Substitutions in a nanobody directed at a Rhizobium acetyltransferase

The target is an acetyltransferase from Rhizobium, possibly a single domain of it: MGTIFWPKDPLDGNDMTLLTSILRRWCERYQVELTAEESSRKAKELVEWFEFGVKDPVELEELIDDKHWLVGRI

The starting nanobody, numbered sequentially and not by an antibody scheme, is: QVQLVESGGGMVQPGGSLRLSCAASGFTFSNYLMSWVRRAPGKGPEWVSDISPKGDYAYYADSVKGRFTISRDNAKNTLYLQMNSLKPEDTALYYCVKIDWRGMLIFLSWGQGTQVTVSS

This is the structural model for those sequences.
């Protein structure tokens, strides 16, 4: 197999539904409209973690929570 | 061009049941995740449930889990909400909502809503 590269699975409709439910909860918590620019920036973070391999909804929700951070994580 | 028309609302007593429907047109229904959102008098919108494009997964607000069931019939371009064990706090205008991810931006299309009133 001279051409095998690291596999990428595209986001499917079930992935998008999960990510939507997580993003909406974040938006409700911080009183952000789902269509707002703040939501779009958070959506980018969420998708990046998901594509990095974090699939657990609890972990994803914790990773995007703004109140926990200054410089560095945890 | 996108049209969402809700129906099936009405007045019921506490403990009763209603089934809401949403007829969708102007887009490929089976490609989009769909939601029910409700708005009670004097309150902001509350997300009730989401359903995946194929209907494989559903998510519910804690306040309705176990009582409400979202479903879809992609052959009929119709979204449903079965509401059981209705309570006075379920009184609201219920909206069918199309959720459209375009890149990282989310666009919403709303129906006009159907009124559900739960009172004795």
């Amino acid at each position: 197999m001279g051409t095998i590269f690291w596999p990428k699975d595209p986001l499917d409709g079930n992935d998008m539904t999960l990510l939507t439910s997580i993003l909406r909860r974040w938006c409700e918590r911080y009183q952000v409209e789902l269509t707002a620019e703040e939501s779009s920036r958070k959506a980018k973070e969420l998708v990046e973690w998901f594509e990095f391999g974090v699939k657990d909804p609890v972990e994803l929700e914790e990773l995007i929570d703004d109140k926990h951070w200054l410089v560095g994580r945890i | 061009q996108v049209q969402l028309v809700e129906s099936g609302g009405g007045m019921v007593q506490p403990g009763g049941s209603l089934r809401l429907s949403c007829a969708a047109s102007g887009f490929t229904f089976s490609n989009y995740l769909m939601s029910w959102v409700r708005r009670a008098p004097g309150k902001g919108p509350e997300w009730v449930s989401d359903i995946s494009p194929k209907g494989d997964y559903a998510y519910y607000a804690d306040s309705v889990k176990g009582r409400f069931t979202i479903s879809r019939d992609n052959a009929k371009n119709t979204l449903y909400l079965q509401m059981n064990s209705l309570k006075p706090e379920d009184t609201a205008l219920y909206y069918c909502v199309k959720i459209d991810w375009r890149g990282m931006l989310i666009f919403l299309s709303w129906g006009q809503g159907t009124q559900v009133t739960v009172s004795s």

All structures and binding outcomes here are computed, not measured.

The first round changes binder aspartate 50 to tryptophan and tryptophan 101 to valine. Asp50, in CDR2, forms a salt bridge with target Arg24, while Trp101, in CDR3, lies against target Met16, Thr20, Leu23 and Ala43 and hydrogen-bonds to Thr20. The pair merits attention because it greatly impairs predicted binding. No reliable pose emerges, and either the lost charge pair or the lost ring could be responsible.

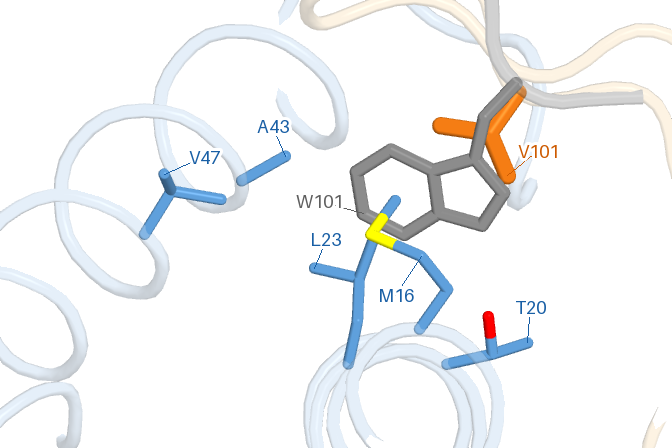
Tryptophan 101 (gray) to valine (orange), overlaid on the earlier pose near target Met16, Thr20 and Leu23 (blue). These views use one predicted model apiece and draw its polar contacts as dashes; the discussion ignores those that don't recur across predictions.

Round two changes isoleucine 51 to threonine and serine 52 to lysine in CDR2, and leucine 105 to lysine in CDR3. Ser52 hydrogen-bonds to target Asn14 and touches Thr17, whereas Ile51 and Leu105 only graze target Thr17 and Ser40, respectively. In this variant, the binder's modelled hold is far weaker. Lysine may not fit at 52, although that substitution is not isolated.

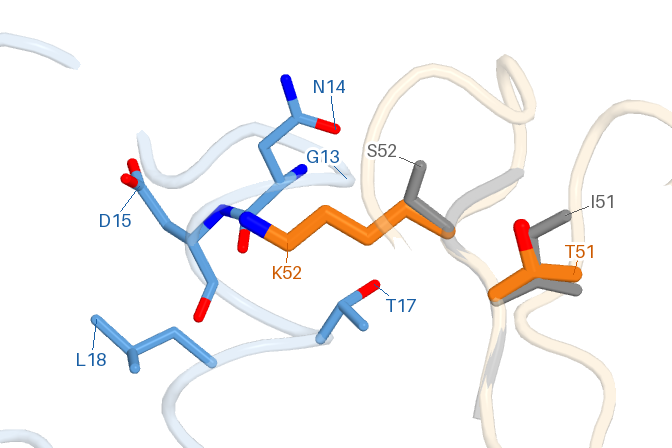
Serine 52 to lysine and isoleucine 51 to threonine, overlaid near target Asn14 and Thr17.

Round three changes tyrosine 59 to tryptophan, replacing a CDR2 ring that rests on target Thr17, Leu18 and Ser21. Seemingly, the variant's predicted affinity is lower than that of the incumbent, still the starting design. Its placement is uncertain, but the larger ring may sit poorly against this helix.

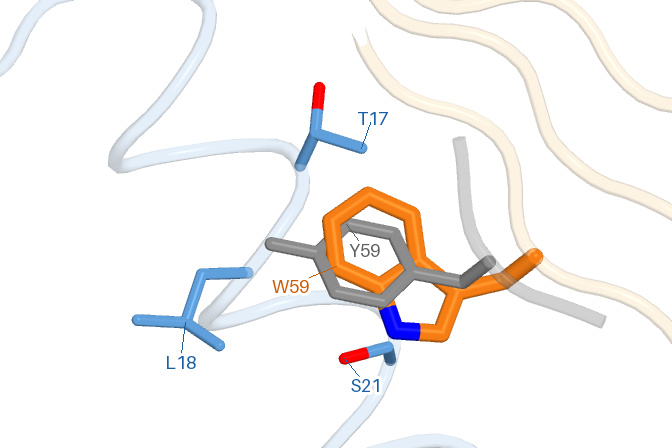
Tyrosine 59 to tryptophan, beside target Thr17, Leu18 and Ser21.

Round four changes serine 52 to alanine, at the contact with target Asn14 and Thr17. In computed binding, the advantage goes to the incumbent. Alanine is small but has no hydroxyl, which suggests that the hydrogen bond to Asn14 matters.

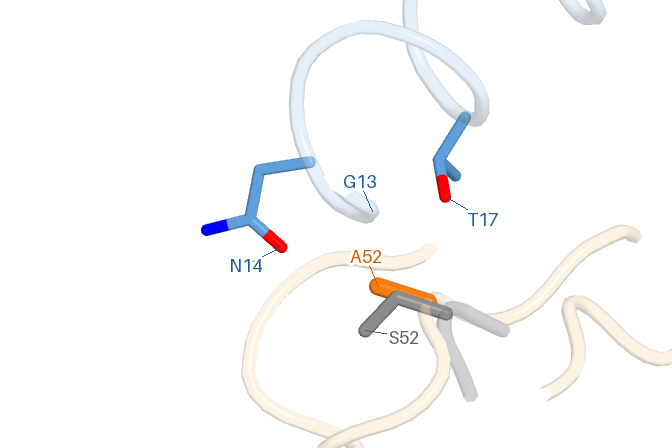
Serine 52 to alanine, beside target Gly13, Asn14 and Thr17.

Round five changes leucine 33 to glutamate, tryptophan 101 to phenylalanine and methionine 104 to glycine. Leu33, in CDR1, touches target Thr17 and shares Thr20 with binder Trp101. Met104, in CDR3, meets target Lys44 and Val47 and makes a backbone hydrogen bond to Ser40. The combination is notable for severely impairing predicted binding. Reduced nonpolar packing and a poorly accommodated charge are both plausible causes.

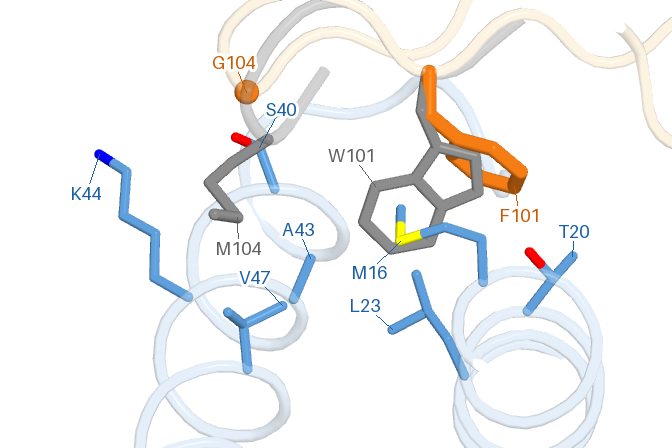
Tryptophan 101 to phenylalanine and methionine 104 to glycine, overlaid near target Thr20, Ala43 and Val47.

Round six changes leucine 33 to glutamine, aspartate 56 to asparagine and tyrosine 59 to leucine. Leu33 touches target Thr17 and Thr20, Asp56 in CDR2 hydrogen-bonds to target Asn14, and Tyr59 covers target Thr17, Leu18 and Ser21. The variant's predicted hold is stronger, and it becomes the incumbent.

Gln33 keeps leucine's contacts and adds a hydrogen bond to target Thr20, while Asn56 preserves the bond to target Asn14. Leu59 reaches only target Thr17, but binder Tyr57 gains target Thr17 and Leu18, and binder Ser52 loses its contact with Thr17. Pairing an amide with a threonine may explain the gain, though no substitution can be credited alone.

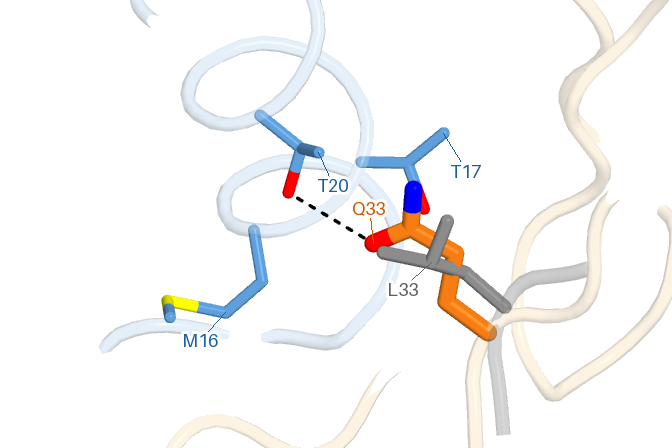
Leucine 33 to glutamine, beside target Met16, Thr17 and Thr20.

Round seven changes isoleucine 51 to histidine, asparagine 56 to tyrosine and isoleucine 106 to tryptophan. Ile51 skims target Thr17, Asn56 bonds to target Asn14, and Ile106 in CDR3 leans on Leu34 in a target loop. Computed affinity appears far lower than the incumbent's. All three replacements are bulky rings, so crowding is a possible cause.

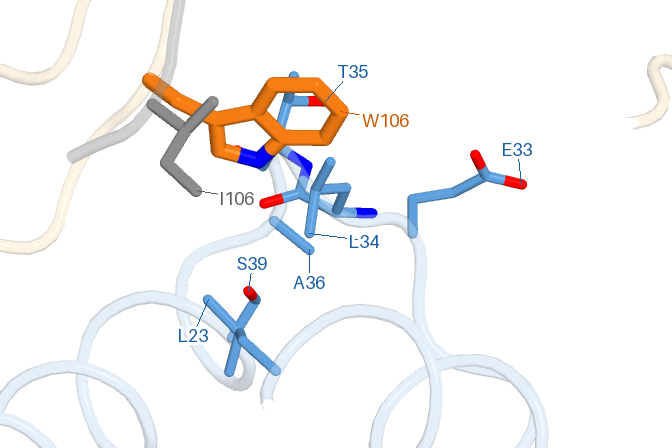
Isoleucine 106 to tryptophan, overlaid near target Leu23, Leu34 and Thr35.

Round eight changes only tryptophan 101 to histidine, where the indole spans target Met16, Thr20, Leu23 and Ala43. Predicted binding favors the incumbent by a wide margin. Histidine can still hydrogen-bond, but its smaller, more polar ring probably cannot cover this largely nonpolar patch.

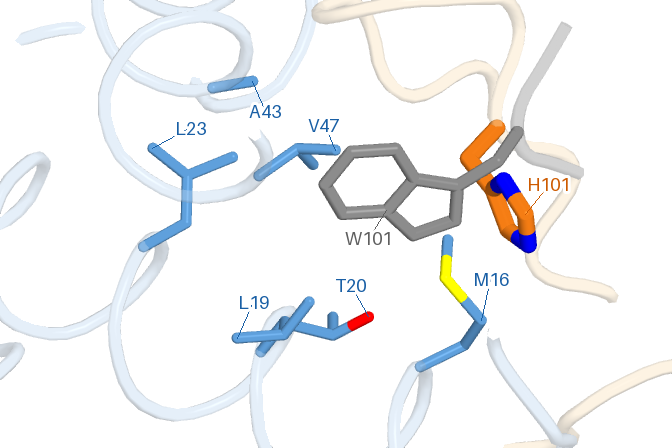
Tryptophan 101 to histidine, overlaid near target Met16, Thr20, Leu23 and Ala43.

Round nine changes methionine 104 to glutamine, replacing the side chain against target Lys44 and Val47. The substitution is instructive because it sharply impairs modelled binding. The two residues are similar in length, so the likely difficulty is a polar amide facing valine and the hydrocarbon stem of lysine.

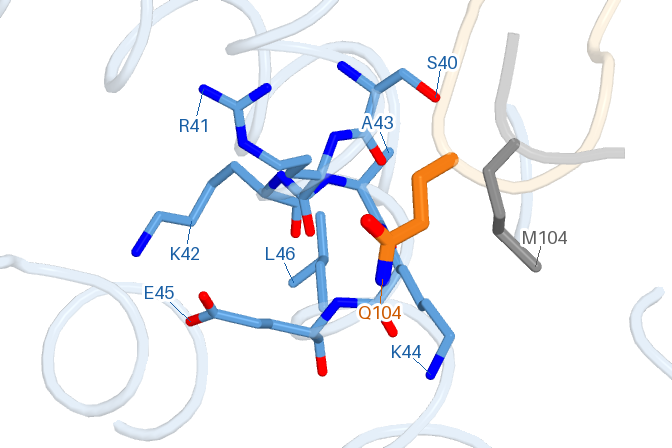
Methionine 104 to glutamine, overlaid near target Ser40, Ala43 and Lys44.

Round ten changes proline 53 to leucine, asparagine 56 to valine and tryptophan 101 to tyrosine. Pro53, in CDR2, sits against target Gly13, and the other two hydrogen-bond to target Asn14 and Thr20, respectively. The binder's expected hold is much weaker. Valine's side chain cannot hydrogen-bond, tyrosine covers less surface than tryptophan, and leucine may loosen the loop; any of these could contribute.

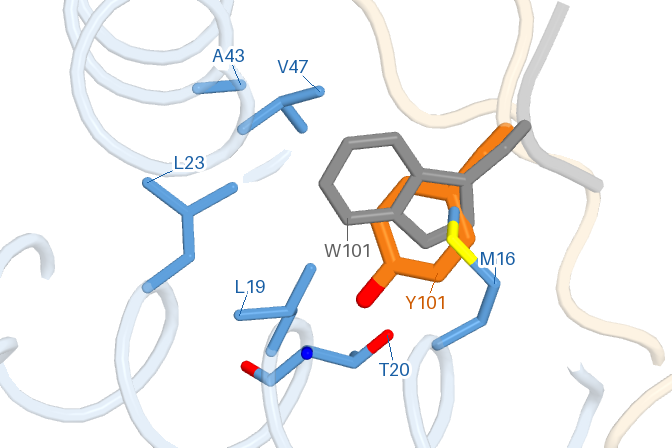
Tryptophan 101 to tyrosine, overlaid near target Met16, Thr20 and Leu23.

Round eleven changes serine 52 to aspartate, at the hydrogen bond to target Asn14. Predicted affinity seems far below the incumbent's. Together with the alanine and lysine variants, this suggests a tight site suited to a small, uncharged hydroxyl.

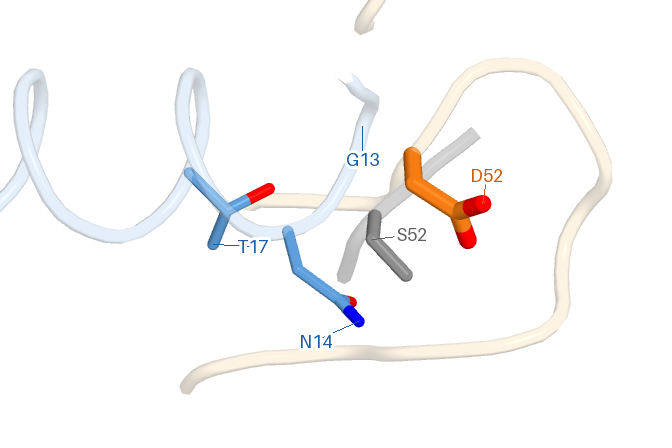
Serine 52 to aspartate, beside target Gly13, Asn14 and Thr17.

Round twelve changes tyrosine 57 to histidine, methionine 104 to leucine and isoleucine 106 to serine. Tyr57, in CDR2, covers target Asn14, Thr17 and Leu18, Met104 meets target Lys44 and Val47, and Ile106 touches target Leu34. In modelled binding, the incumbent has a large advantage. Packing may suffer at all three sites, but their effects cannot be separated.

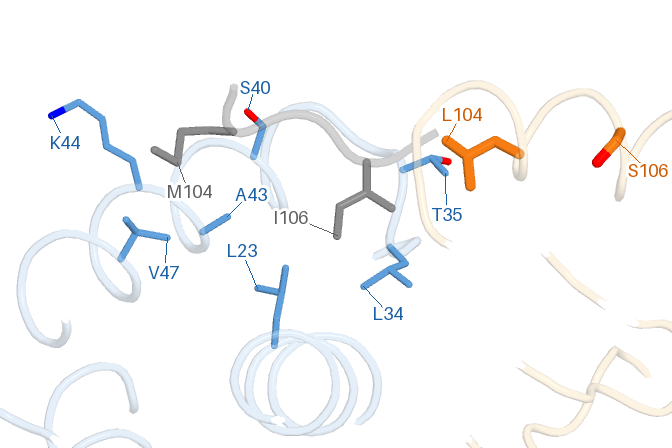
Methionine 104 to leucine and isoleucine 106 to serine, overlaid near target Leu34, Lys44 and Val47.

Round thirteen changes proline 53 to serine, where the ring rests on target Gly13. This small change deserves a look because it greatly impairs predicted binding. Glycine leaves the helix backbone exposed, and proline may both fit that surface and hold CDR2 in shape.

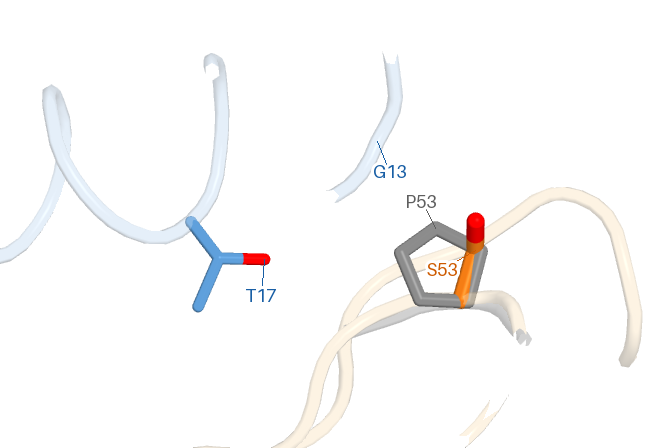
Proline 53 to serine, overlaid near target Gly13 and Thr17.

Round fourteen changes proline 53 to glutamine, tyrosine 57 to asparagine and tryptophan 101 to isoleucine. The original residues follow one target helix from Gly13 to Leu23, with Trp101 also reaching target Ala43. The variant's computed hold is far weaker. The loss agrees with the single substitutions at 53 and 101, without showing which position dominates.

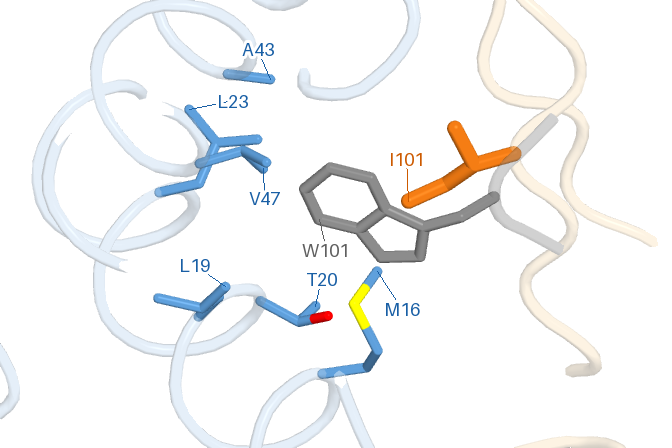
Tryptophan 101 to isoleucine, overlaid near target Met16, Leu23 and Ala43.

Round fifteen changes asparagine 56 back to aspartate and leucine 105 to isoleucine. Asn56 bonds to target Asn14, and Leu105 just brushes target Ser40. Seemingly, predicted affinity is higher than the incumbent's, and both substitutions are carried forward. Asp56 keeps the hydrogen bond and Ile105 remains peripheral, so the contacts do not explain the gain.

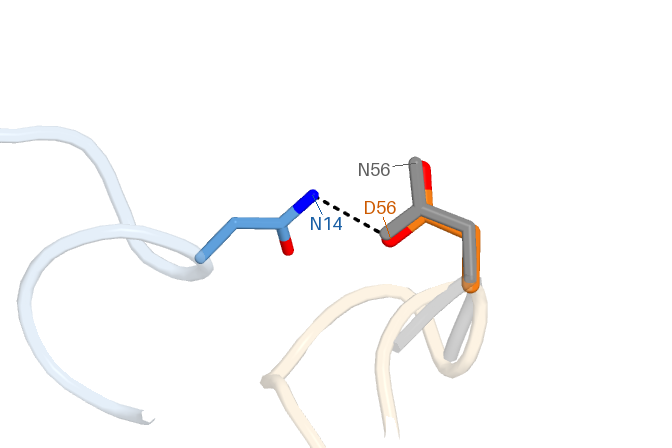
Asparagine 56 to aspartate, beside target Asn14.

Round sixteen changes leucine 59 to asparagine, at the contact with target Thr17. The comparison of predicted binding goes heavily to the incumbent. Since tyrosine and leucine are accommodated while tryptophan and asparagine fare worse, the site may need nonpolar surface of limited bulk.

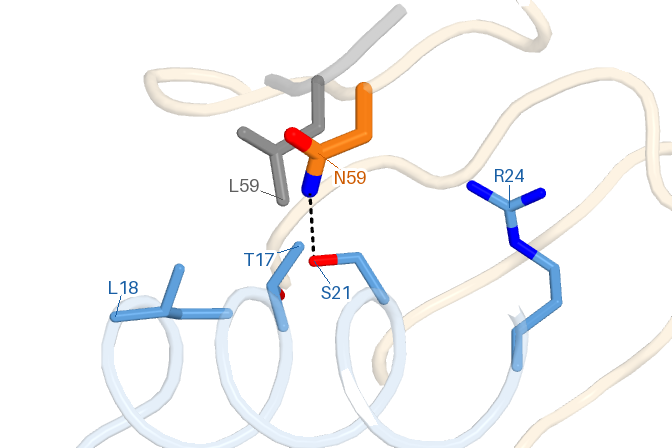
Leucine 59 to asparagine, beside target Thr17, Leu18 and Ser21.

Round seventeen changes only tyrosine 57 to asparagine, replacing the ring over target Asn14, Thr17 and Leu18. The substitution is of interest because it severely impairs computed binding. A short amide probably cannot span neighboring helical turns as the ring does.

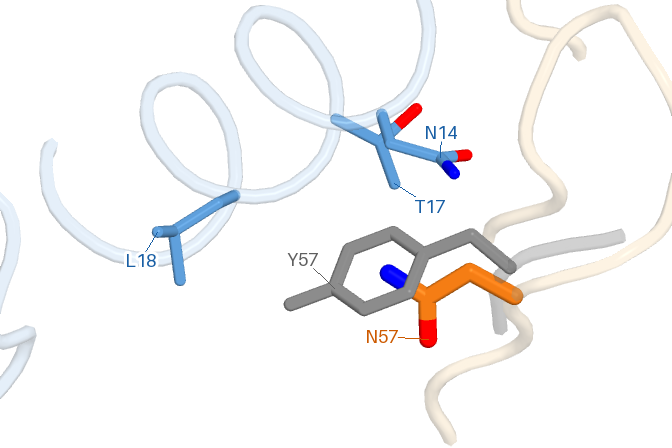
Tyrosine 57 to asparagine, beside target Asn14, Thr17 and Leu18.

Round eighteen changes methionine 104 to tyrosine. In the incumbent, Met104 touches target Ala43, Lys44 and Val47 and makes its backbone hydrogen bond to Ser40. In the variant, the binder's predicted hold is stronger, and the substitution is kept. Tyr104 loses that hydrogen bond but lies against all four residues, and binder Trp101 now reaches target Val47. A broad ring plausibly covers this helical face more fully than methionine.

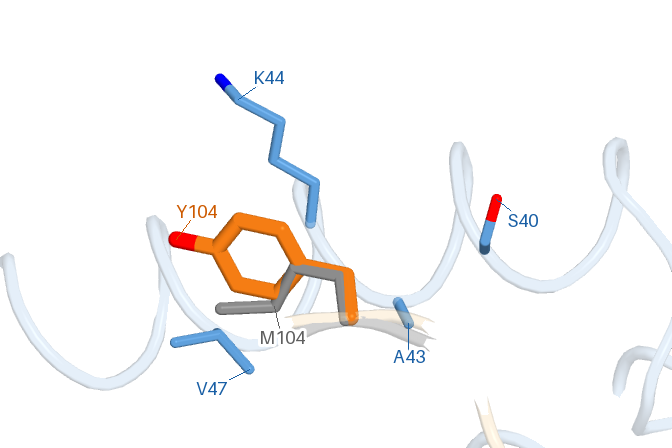
Methionine 104 to tyrosine, beside target Ser40, Ala43, Lys44 and Val47.

The best design carries Gln33, Leu59, Tyr104 and Ile105, has a confidently modelled interface, and is predicted to bind far better than the start: QVQLVESGGGMVQPGGSLRLSCAASGFTFSNYQMSWVRRAPGKGPEWVSDISPKGDYALYADSVKGRFTISRDNAKNTLYLQMNSLKPEDTALYYCVKIDWRGYIIFLSWGQGTQVTVSS

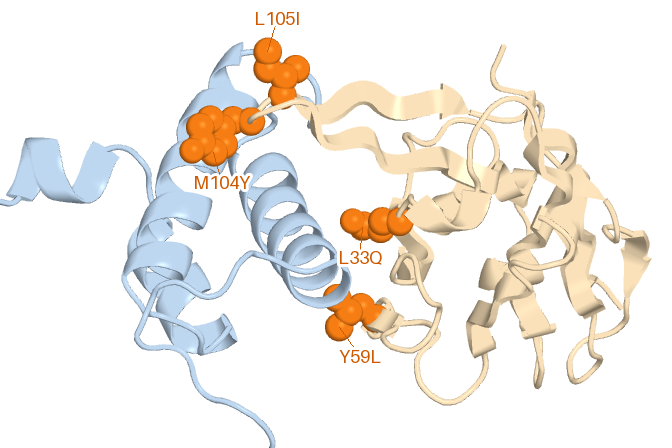
The final complex, with the target pale blue, the binder pale orange and side chains that differ from the start as orange spheres.

Against this target, the predictions favor two large aromatic residues in CDR3: Trp101 across the patch formed by target Met16, Thr20, Leu23, Ala43 and Val47, and Tyr104 along target Ser40 to Val47. In CDR2 they favor a small hydroxyl at 52 for target Asn14, proline at 53 against target Gly13, tyrosine at 57 and a moderately sized nonpolar residue at 59. Binder Gln33, Asp56, Ile105, Ile106 and the Asp50 salt bridge to target Arg24 also belong to the favored design, though none is tested alone. The predictions disfavor shrinking the rings at 57 or 101, placing polar amides at 59 or 104, enlarging 59 to tryptophan, and replacing Ser52 or Pro53.